The binder covers a patch of the chromosome segregation protein ParM from Xenorhabdus sp. KJ12.1, where two strands and the loop joining them lie beside helices. The surface mixes lysines and arginines with hydrophobic side chains and small hydroxyl groups. The binder is a nanobody (VHH) of 117 residues, numbered sequentially rather than by an antibody scheme. Nothing here is measured: structures and binding effects alike are computed predictions.

Target sequence: MSEIKSKHRMSAIQRDILFSLFLLDKKMNSPVAVSDLRKILNKTRAVDLQISNFSVSCKTLKDRGYLLKYRDKITLRVAYRLTEKGMEEGEKEYVKRMNTIT

Starting binder: QVQLVESGGGLVQAGDSLRLSCAASGRIDSDFVLGWFRQAPGKERERVASINLSDGSTDYADSVKGRFTISRDNAKRTLYLQMNTLKPEDTAVYYCAAIDNLNNRYWGQGTQVTVSS

Modelled complex:
Amino acid sequence: MSEIKSKHRMSAIQRDILFSLFLLDKKMNSPVAVSDLRKILNKTRAVDLQISNFSVSCKTLKDRGYLLKYRDKITLRVAYRLTEKGMEEGEKEYVKRMNTIT
Amino acid sequence: QVQLVESGGGLVQAGDSLRLSCAASGRIDSDFVLGWFRQAPGKERERVASINLSDGSTDYADSVKGRFTISRDNAKRTLYLQMNTLKPEDTAVYYCAAIDNLNNRYWGQGTQVTVSS
Repeated sequence: MSEIKSKHRMSAIQRDILFSLFLLDKKMNSPVAVSDLRKILNKTRAVDLQISNFSVSCKTLKDRGYLLKYRDKITLRVAYRLTEKGMEEGEKEYVKRMNTIT
Repeated sequence: QVQLVESGGGLVQAGDSLRLSCAASGRIDSDFVLGWFRQAPGKERERVASINLSDGSTDYADSVKGRFTISRDNAKRTLYLQMNTLKPEDTAVYYCAAIDNLNNRYWGQGTQVTVSS
């Protein structure tokens, strides 16, 4: 069940989203605005993420159960947070990247 | 890329009703939330009402619940705000807004509503 690896291929953008949200969730303990997430991902990129690719990646991760989508009732802004499944996958990505750096 | 034009504002007496319209042009799909905001002199702009185009759900500021109704027409190109039992504290510039799933936000020019006692 949960320990079974997904059959779905995970794109580099999707892994970056899960990694970034894993780190941010530990600091914020709250959803992250989609616009802030995109800015954070773009900080480490030579070429900014295409809006359509980023949008599709977020939707795919949500549809596959890795993300929860929130819309703020006052500002109407969209934010995402990791599900339990998303936290597990984000942690795997974190460990992978920390082992690569070291 | 999205244009919004408000109309229907004016000067009315306390207790009166008024209906605001917002004509939308450009591509607006089910990923958008549409809303009405207002800004009184010297105050910050505040959300009045919203409608989520994906499921039709609505939300209202506490100060207008039971008095204001957000709706849209069958063609989904015009957003309405029906304002009943108007109070002087409802006096503000009212703005139509659209926001997509990436937090791109579009505003109209605003329409003045003045409620005299």

At the start, binder residues V33, F37, S50 and I99 gather around target L76, while binder R47 and D59 meet the target loop at K73 and I74. CDR3 reaches the helices through L102 and N103. Each trial mutates the reference, meaning the best design so far, and is compared with it.

## Trial 1: D100Y

D100, in CDR3, only grazes target R71 and V78. Here D100Y sharply lowers predicted binding. The variant cannot be placed reliably on the target, so contacts offer no explanation. The aspartate may help shape CDR3, or the ring may lack room.

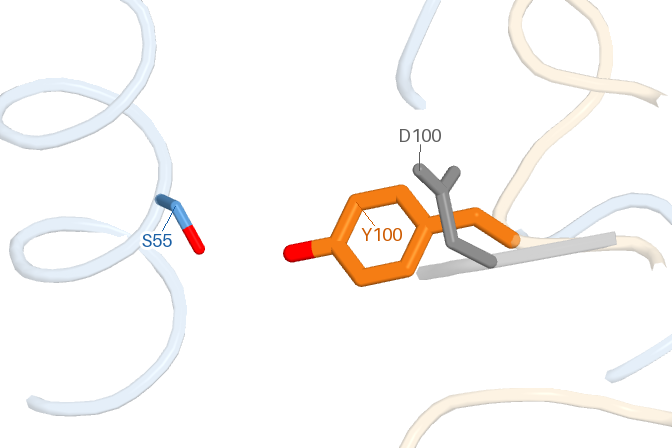
D100Y is laid onto the reference pose near target S55, with the old side chain gray, the new one orange and the target blue. Dashes in these pictures mark polar contacts in a single prediction; a bond that most other predictions lack is treated as absent in the text.

## Trial 2: R105Q

R105, in CDR3, hydrogen-bonds to the backbone of target T75. R105Q is predicted to make the nanobody bind better, and the variant becomes the reference. Glutamine gives up that bond and only brushes target R77. Removing a positive charge beside a basic surface plausibly outweighs the loss.

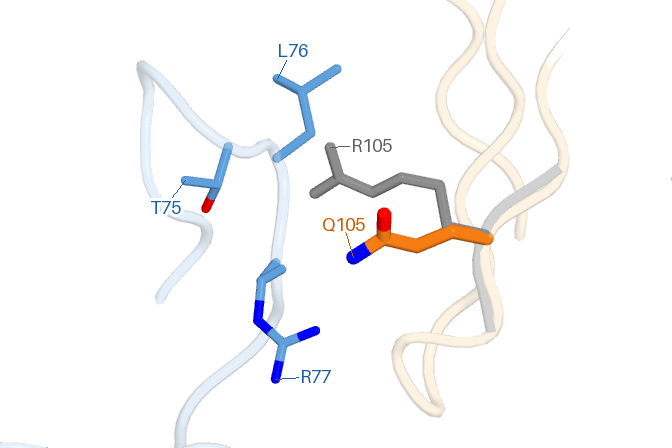
R105Q is shown with target T75, L76 and R77.

## Trial 3: N103L

N103, in CDR3, lies against target V34, R77 and V78 and hydrogen-bonds to target S35 and the V78 backbone. If N103L is introduced, binding is expected to weaken greatly. No dependable bound arrangement emerges. Leucine is similar in size but cannot form the amide's hydrogen bonds, which probably anchor the loop.

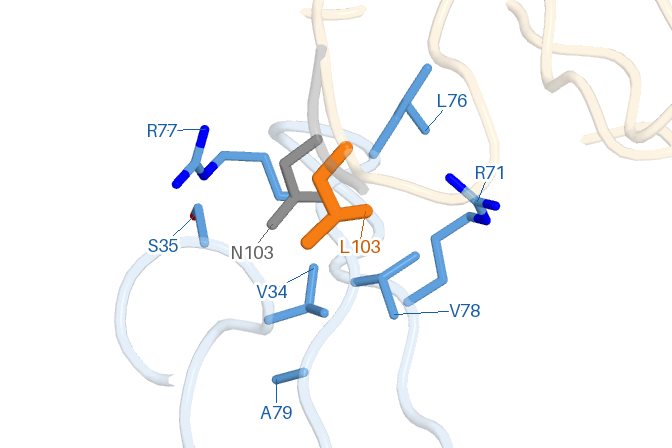
N103L is overlaid on the reference pose, with target residues including V34, S35, R77 and V78.

## Trial 4: D31N and D100E

In the reference, D31 of CDR1 makes only slight contact with target R71, as D100 does with target R71 and V78. The D31N and D100E mutant is predicted to be strongly affinity-reducing. Its position on the target is uncertain. One mutation removes a negative charge and the other lengthens an acidic side chain, and either could be responsible.

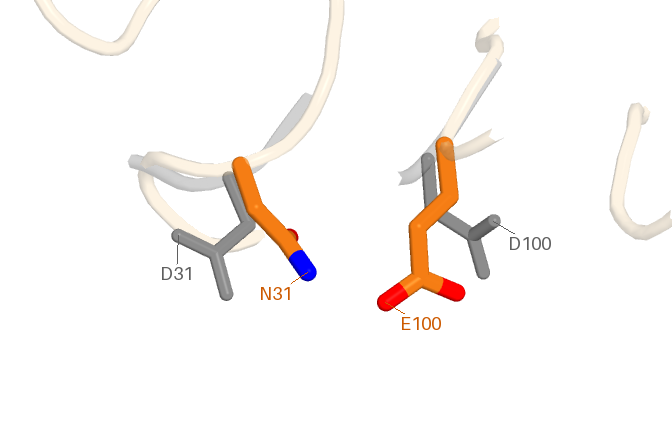
D31N and D100E are laid onto the reference pose, with no target residue near enough to draw.

## Trial 5: S50L

S50, in CDR2, rests against target L76. Here S50L lowers computed binding by a wide margin, leaving no trustworthy model of the complex. Pairing leucine with leucine is chemically reasonable, but the larger side chain probably takes space that target L76 needs.

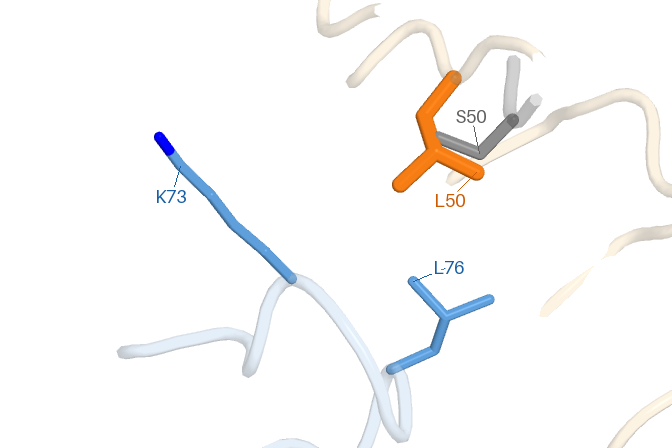
S50L is shown with target K73 and L76.

## Trial 6: N103R and Q105A

N103R replaces the amide bonded to target S35 and the V78 backbone, while Q105A trims a side chain that skims target R77. Together they are predicted to make the nanobody bind far worse. No clear binding mode is found. The effects are not separated, though a long cation beside target R77 seems a poor substitute for asparagine.

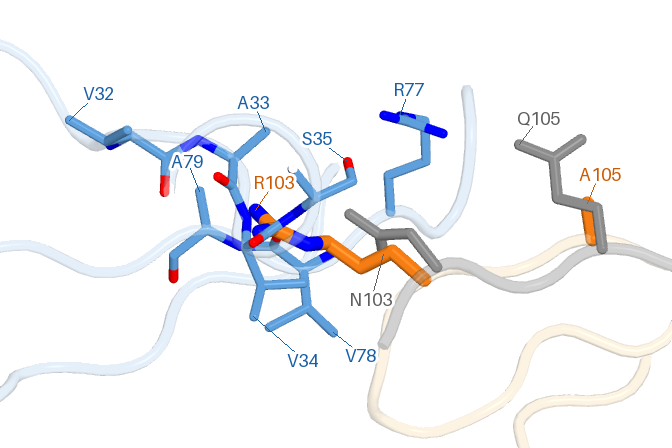
N103R and Q105A are overlaid on the reference pose, with target residues including V34, S35, R77 and V78.

## Trial 7: V33Y

V33, in CDR1, sits against target R71 and L76. If V33Y is introduced, modelled binding weakens greatly. Tyrosine touches the same residues, so the contacts alone do not explain the drop. Its bulk may keep the surrounding interface from seating closely.

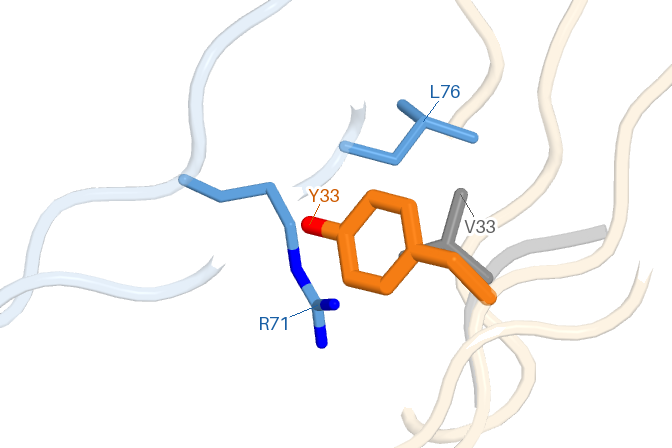
V33Y is shown with target R71 and L76.

## Trial 8: I99V and N103M

I99V shortens a CDR3 side chain that touches target L76, and N103M replaces the asparagine bonded to target S35 and V78. The prediction classes this mutant as strongly affinity-reducing. It has no reliable placement on the target. Given N103L, loss of the amide is the likelier cause, but this trial isolates neither mutation.

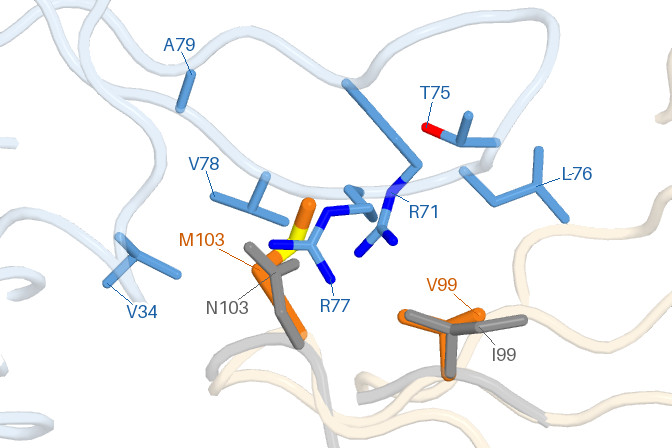
I99V and N103M are laid onto the reference pose, with target residues including V34, L76, R77 and V78.

## Trial 9: V33A and I99V

Binder V33 and I99 both contact target L76, and V33 also meets target R71. Here V33A and I99V together raise predicted binding, and both join R105Q in the reference.

The smaller residues keep those contacts, and V99 adds a backbone hydrogen bond to target R71. Elsewhere, binder D31 regains a backbone hydrogen bond to R71, and binder D59 again settles against target K73. Less bulk may let the chains approach more closely, though the credit belongs to the pair.

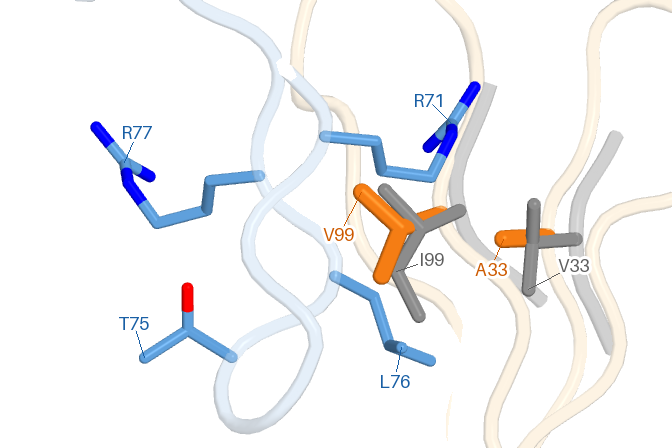
V33A and I99V are shown with target R71, T75, L76 and R77.

## Trial 10: D31E and G35D

In CDR1, D31 now has its backbone hydrogen bond to target R71, and G35 lies just within reach of target L76. D31E and G35D are predicted to make the nanobody bind far worse. The bound arrangement is unresolved. A carboxylate near the hydrophobic L76 could be costly to bury, but D31E may also contribute.

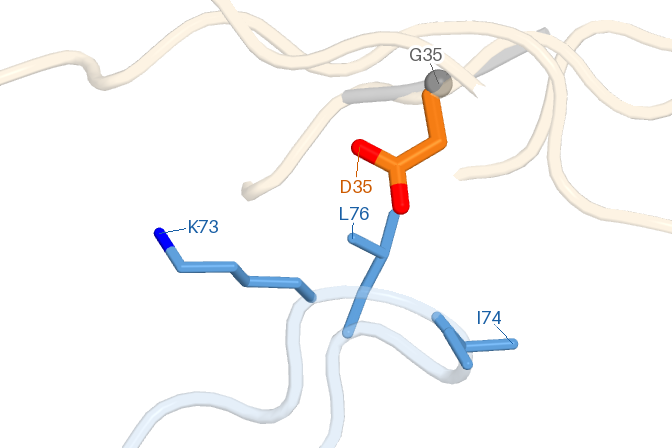
G35D is overlaid on the reference pose beside target K73, I74 and L76.

## Trial 11: L102D

L102, in CDR3, leans on the helical target residues I51, F54 and S55. If L102D is introduced, binding is expected to stay about the same, so the reference keeps leucine.

Aspartate still touches target I51, hydrogen-bonds to S55 and makes a backbone hydrogen bond to target R38. Its packing with F54 is gone, as is that between binder N103 and target V34. Polar gains seem to offset the lost packing.

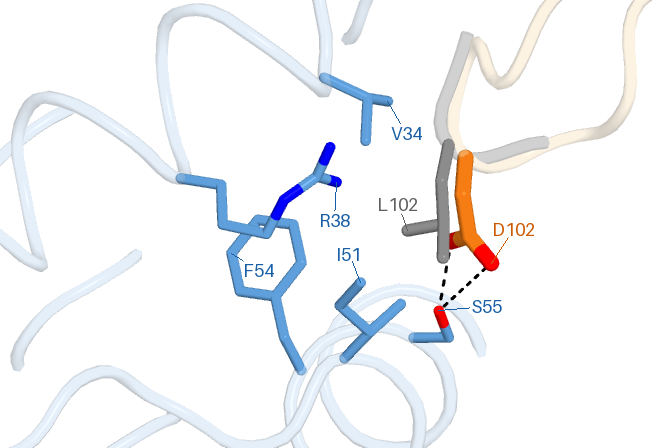
L102D is shown with target V34, R38, I51, F54 and S55.

## Trial 12: L34F

Binder L34, in CDR1, has only marginal contact with target L76. L34F is computed to be affinity-neutral and is not carried forward. Phenylalanine's contact is just as marginal, perhaps because this side chain points into the nanobody's core.

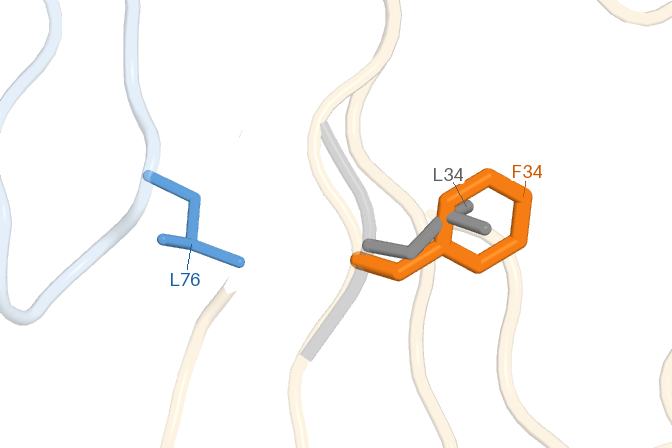
L34F is shown with target L76.

## Trial 13: L102F

L102 contacts target I51, F54 and S55. Here L102F lowers predicted binding. The ring keeps I51 and S55 but loses F54. Aspartate also loses F54 without a net penalty, so the difference may be that phenylalanine adds bulk with no compensating hydrogen bonds.

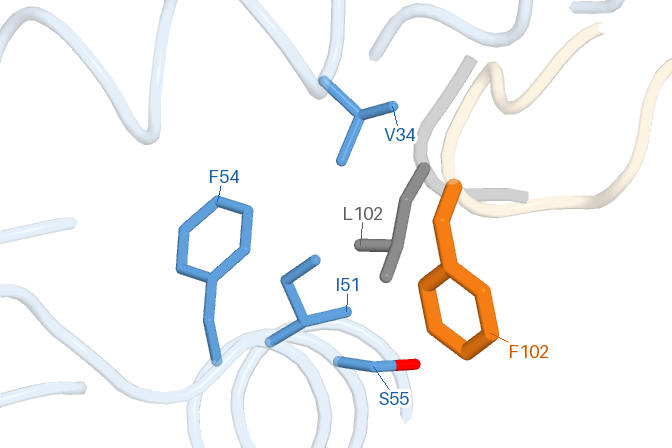
L102F is shown with target V34, I51, F54 and S55.

## Trial 14: N52D

N52, in CDR2, lightly touches target R71. With N52D the nanobody is predicted to bind much as before, and the reference is unchanged. Aspartate forms a salt bridge with R71, while binder N101 loses its hydrogen bond to that arginine. R71 appears to trade one partner for another.

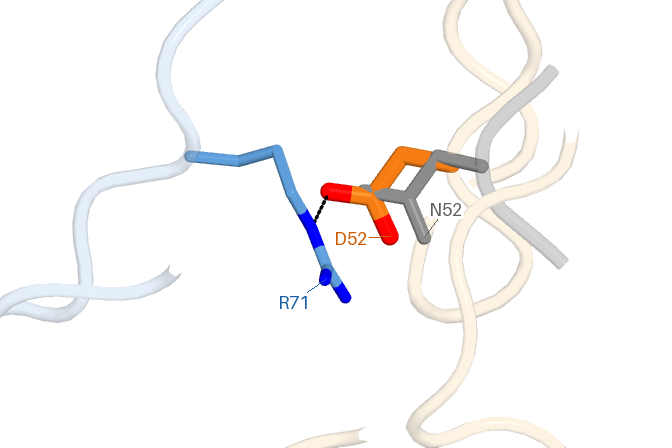
N52D is shown with target R71.

## Trial 15: L102D and Q105D

Binder L102 lies on target I51, F54 and S55, and binder Q105 grazes target R77. If L102D and Q105D are both introduced, modelled binding stays about level, and neither is kept.

D102 touches target I51 and hydrogen-bonds to S55, while D105 forms no salt bridge with R77 and still only grazes it. Binder N103 gains a backbone hydrogen bond to target R77, but binder S50 loses its packing with target L76. These changes seem to cancel.

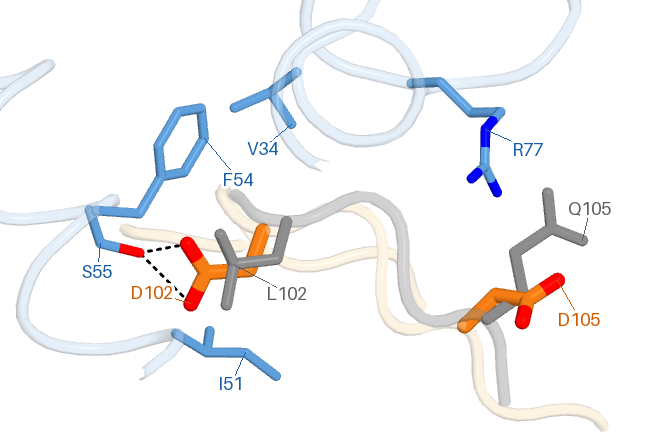
L102D and Q105D are shown with target V34, I51, F54, S55 and R77.

## Trial 16: N101D

N101, in CDR3, hydrogen-bonds to target K69 and R71. N101D is predicted to be affinity-enhancing and enters the reference. The aspartate makes only glancing contact with target V34, S55, K69, R71 and V78, so direct contacts do not explain the gain. Longer-range attraction to the lysine and arginine is a possible cause.

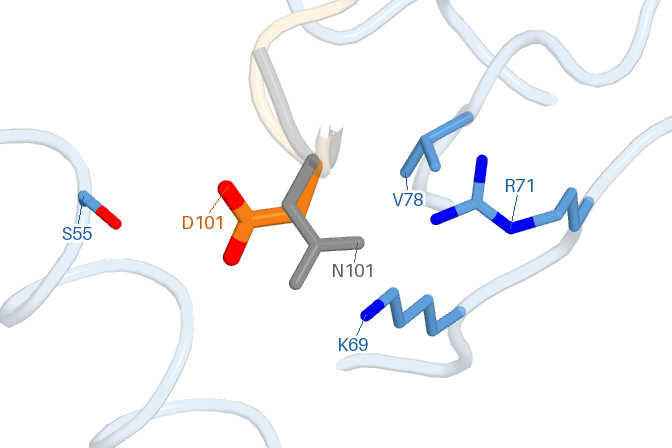
N101D is shown with target S55, K69, R71 and V78.

## Trial 17: S50G and D59N

In CDR2, S50 touches target L76 and D59 lies against target K73. S50G and D59N are expected to make the nanobody bind worse. Glycine holds no consistent contact, N59 stays against K73, and binder L102 loses its packing with target S55. A gap beside L76, the missing charge beside K73, or both could account for the decline.

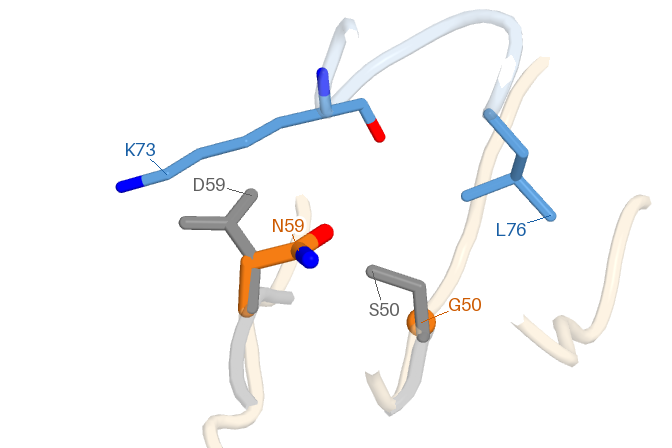
S50G and D59N are shown with target K73 and L76.

## Trial 18: D59L

Binder D59 contacts target K73, with which it forms a salt bridge in the starting design. Here D59L lowers computed binding. Leucine still rests on K73, which suggests that the aspartate's charge or polarity contributes something that packing cannot replace.

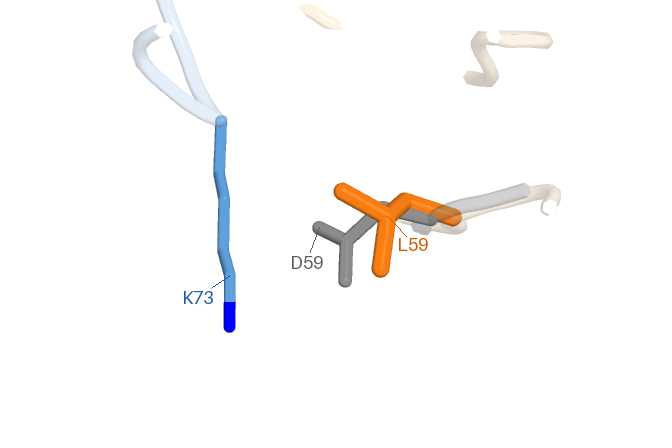
D59L is shown with target K73.

## The resulting design

The best design is the reference from trial 16, carrying V33A, I99V, N101D and R105Q. It is predicted to bind far better than the starting nanobody, and its interface is modelled with confidence.

Final binder: QVQLVESGGGLVQAGDSLRLSCAASGRIDSDFALGWFRQAPGKERERVASINLSDGSTDYADSVKGRFTISRDNAKRTLYLQMNTLKPEDTAVYYCAAVDDLNNQYWGQGTQVTVSS

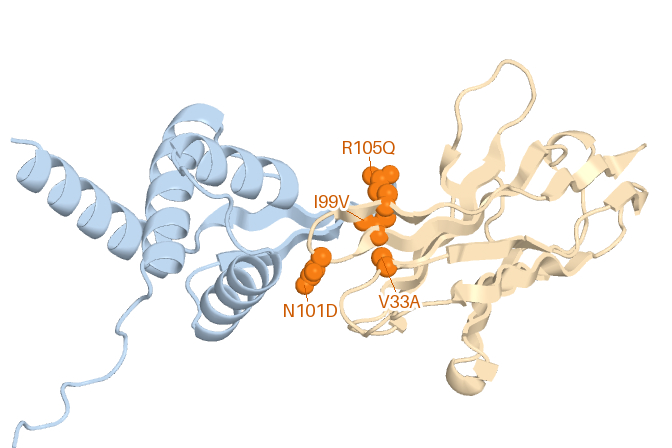
The whole final complex is shown with the target pale blue, the binder pale orange and the side chains that differ from the start as orange spheres.

## What this target wants from a binder

The predictions favor a close but uncrowded fit around target L76, provided by binder A33, F37, S50 and V99, with binder R47 against the nearby target I74. Alanine at 33 and valine at 99 are favored as a pair, accompanied by backbone hydrogen bonds from binder D31 and V99 to target R71. Bulk at binder positions 33 and 50 is best avoided. Glycine at 50 and aspartate at 35 are also suspect, though each is tried only alongside another mutation.

In CDR3, the predictions favor asparagine at 103, bonded to target S35 and the V78 backbone, and aspartate at 100 despite its sparse contacts. Every variant that replaces either fares far worse, although only N103L and D100Y are tested alone. Binder position 102 accepts leucine for packing or aspartate for hydrogen bonding, while phenylalanine is disfavored.

Near the target's lysines and arginines, the predictions favor neutral or acidic binder residues: glutamine over arginine at 105, and aspartate at 101 and 59. Binder D31 also forms a salt bridge with target K59 in the final model. Placement matters, because extra acids at binder positions 52, 102 and 105 bring no predicted gain, even when a new salt bridge or hydrogen bond appears.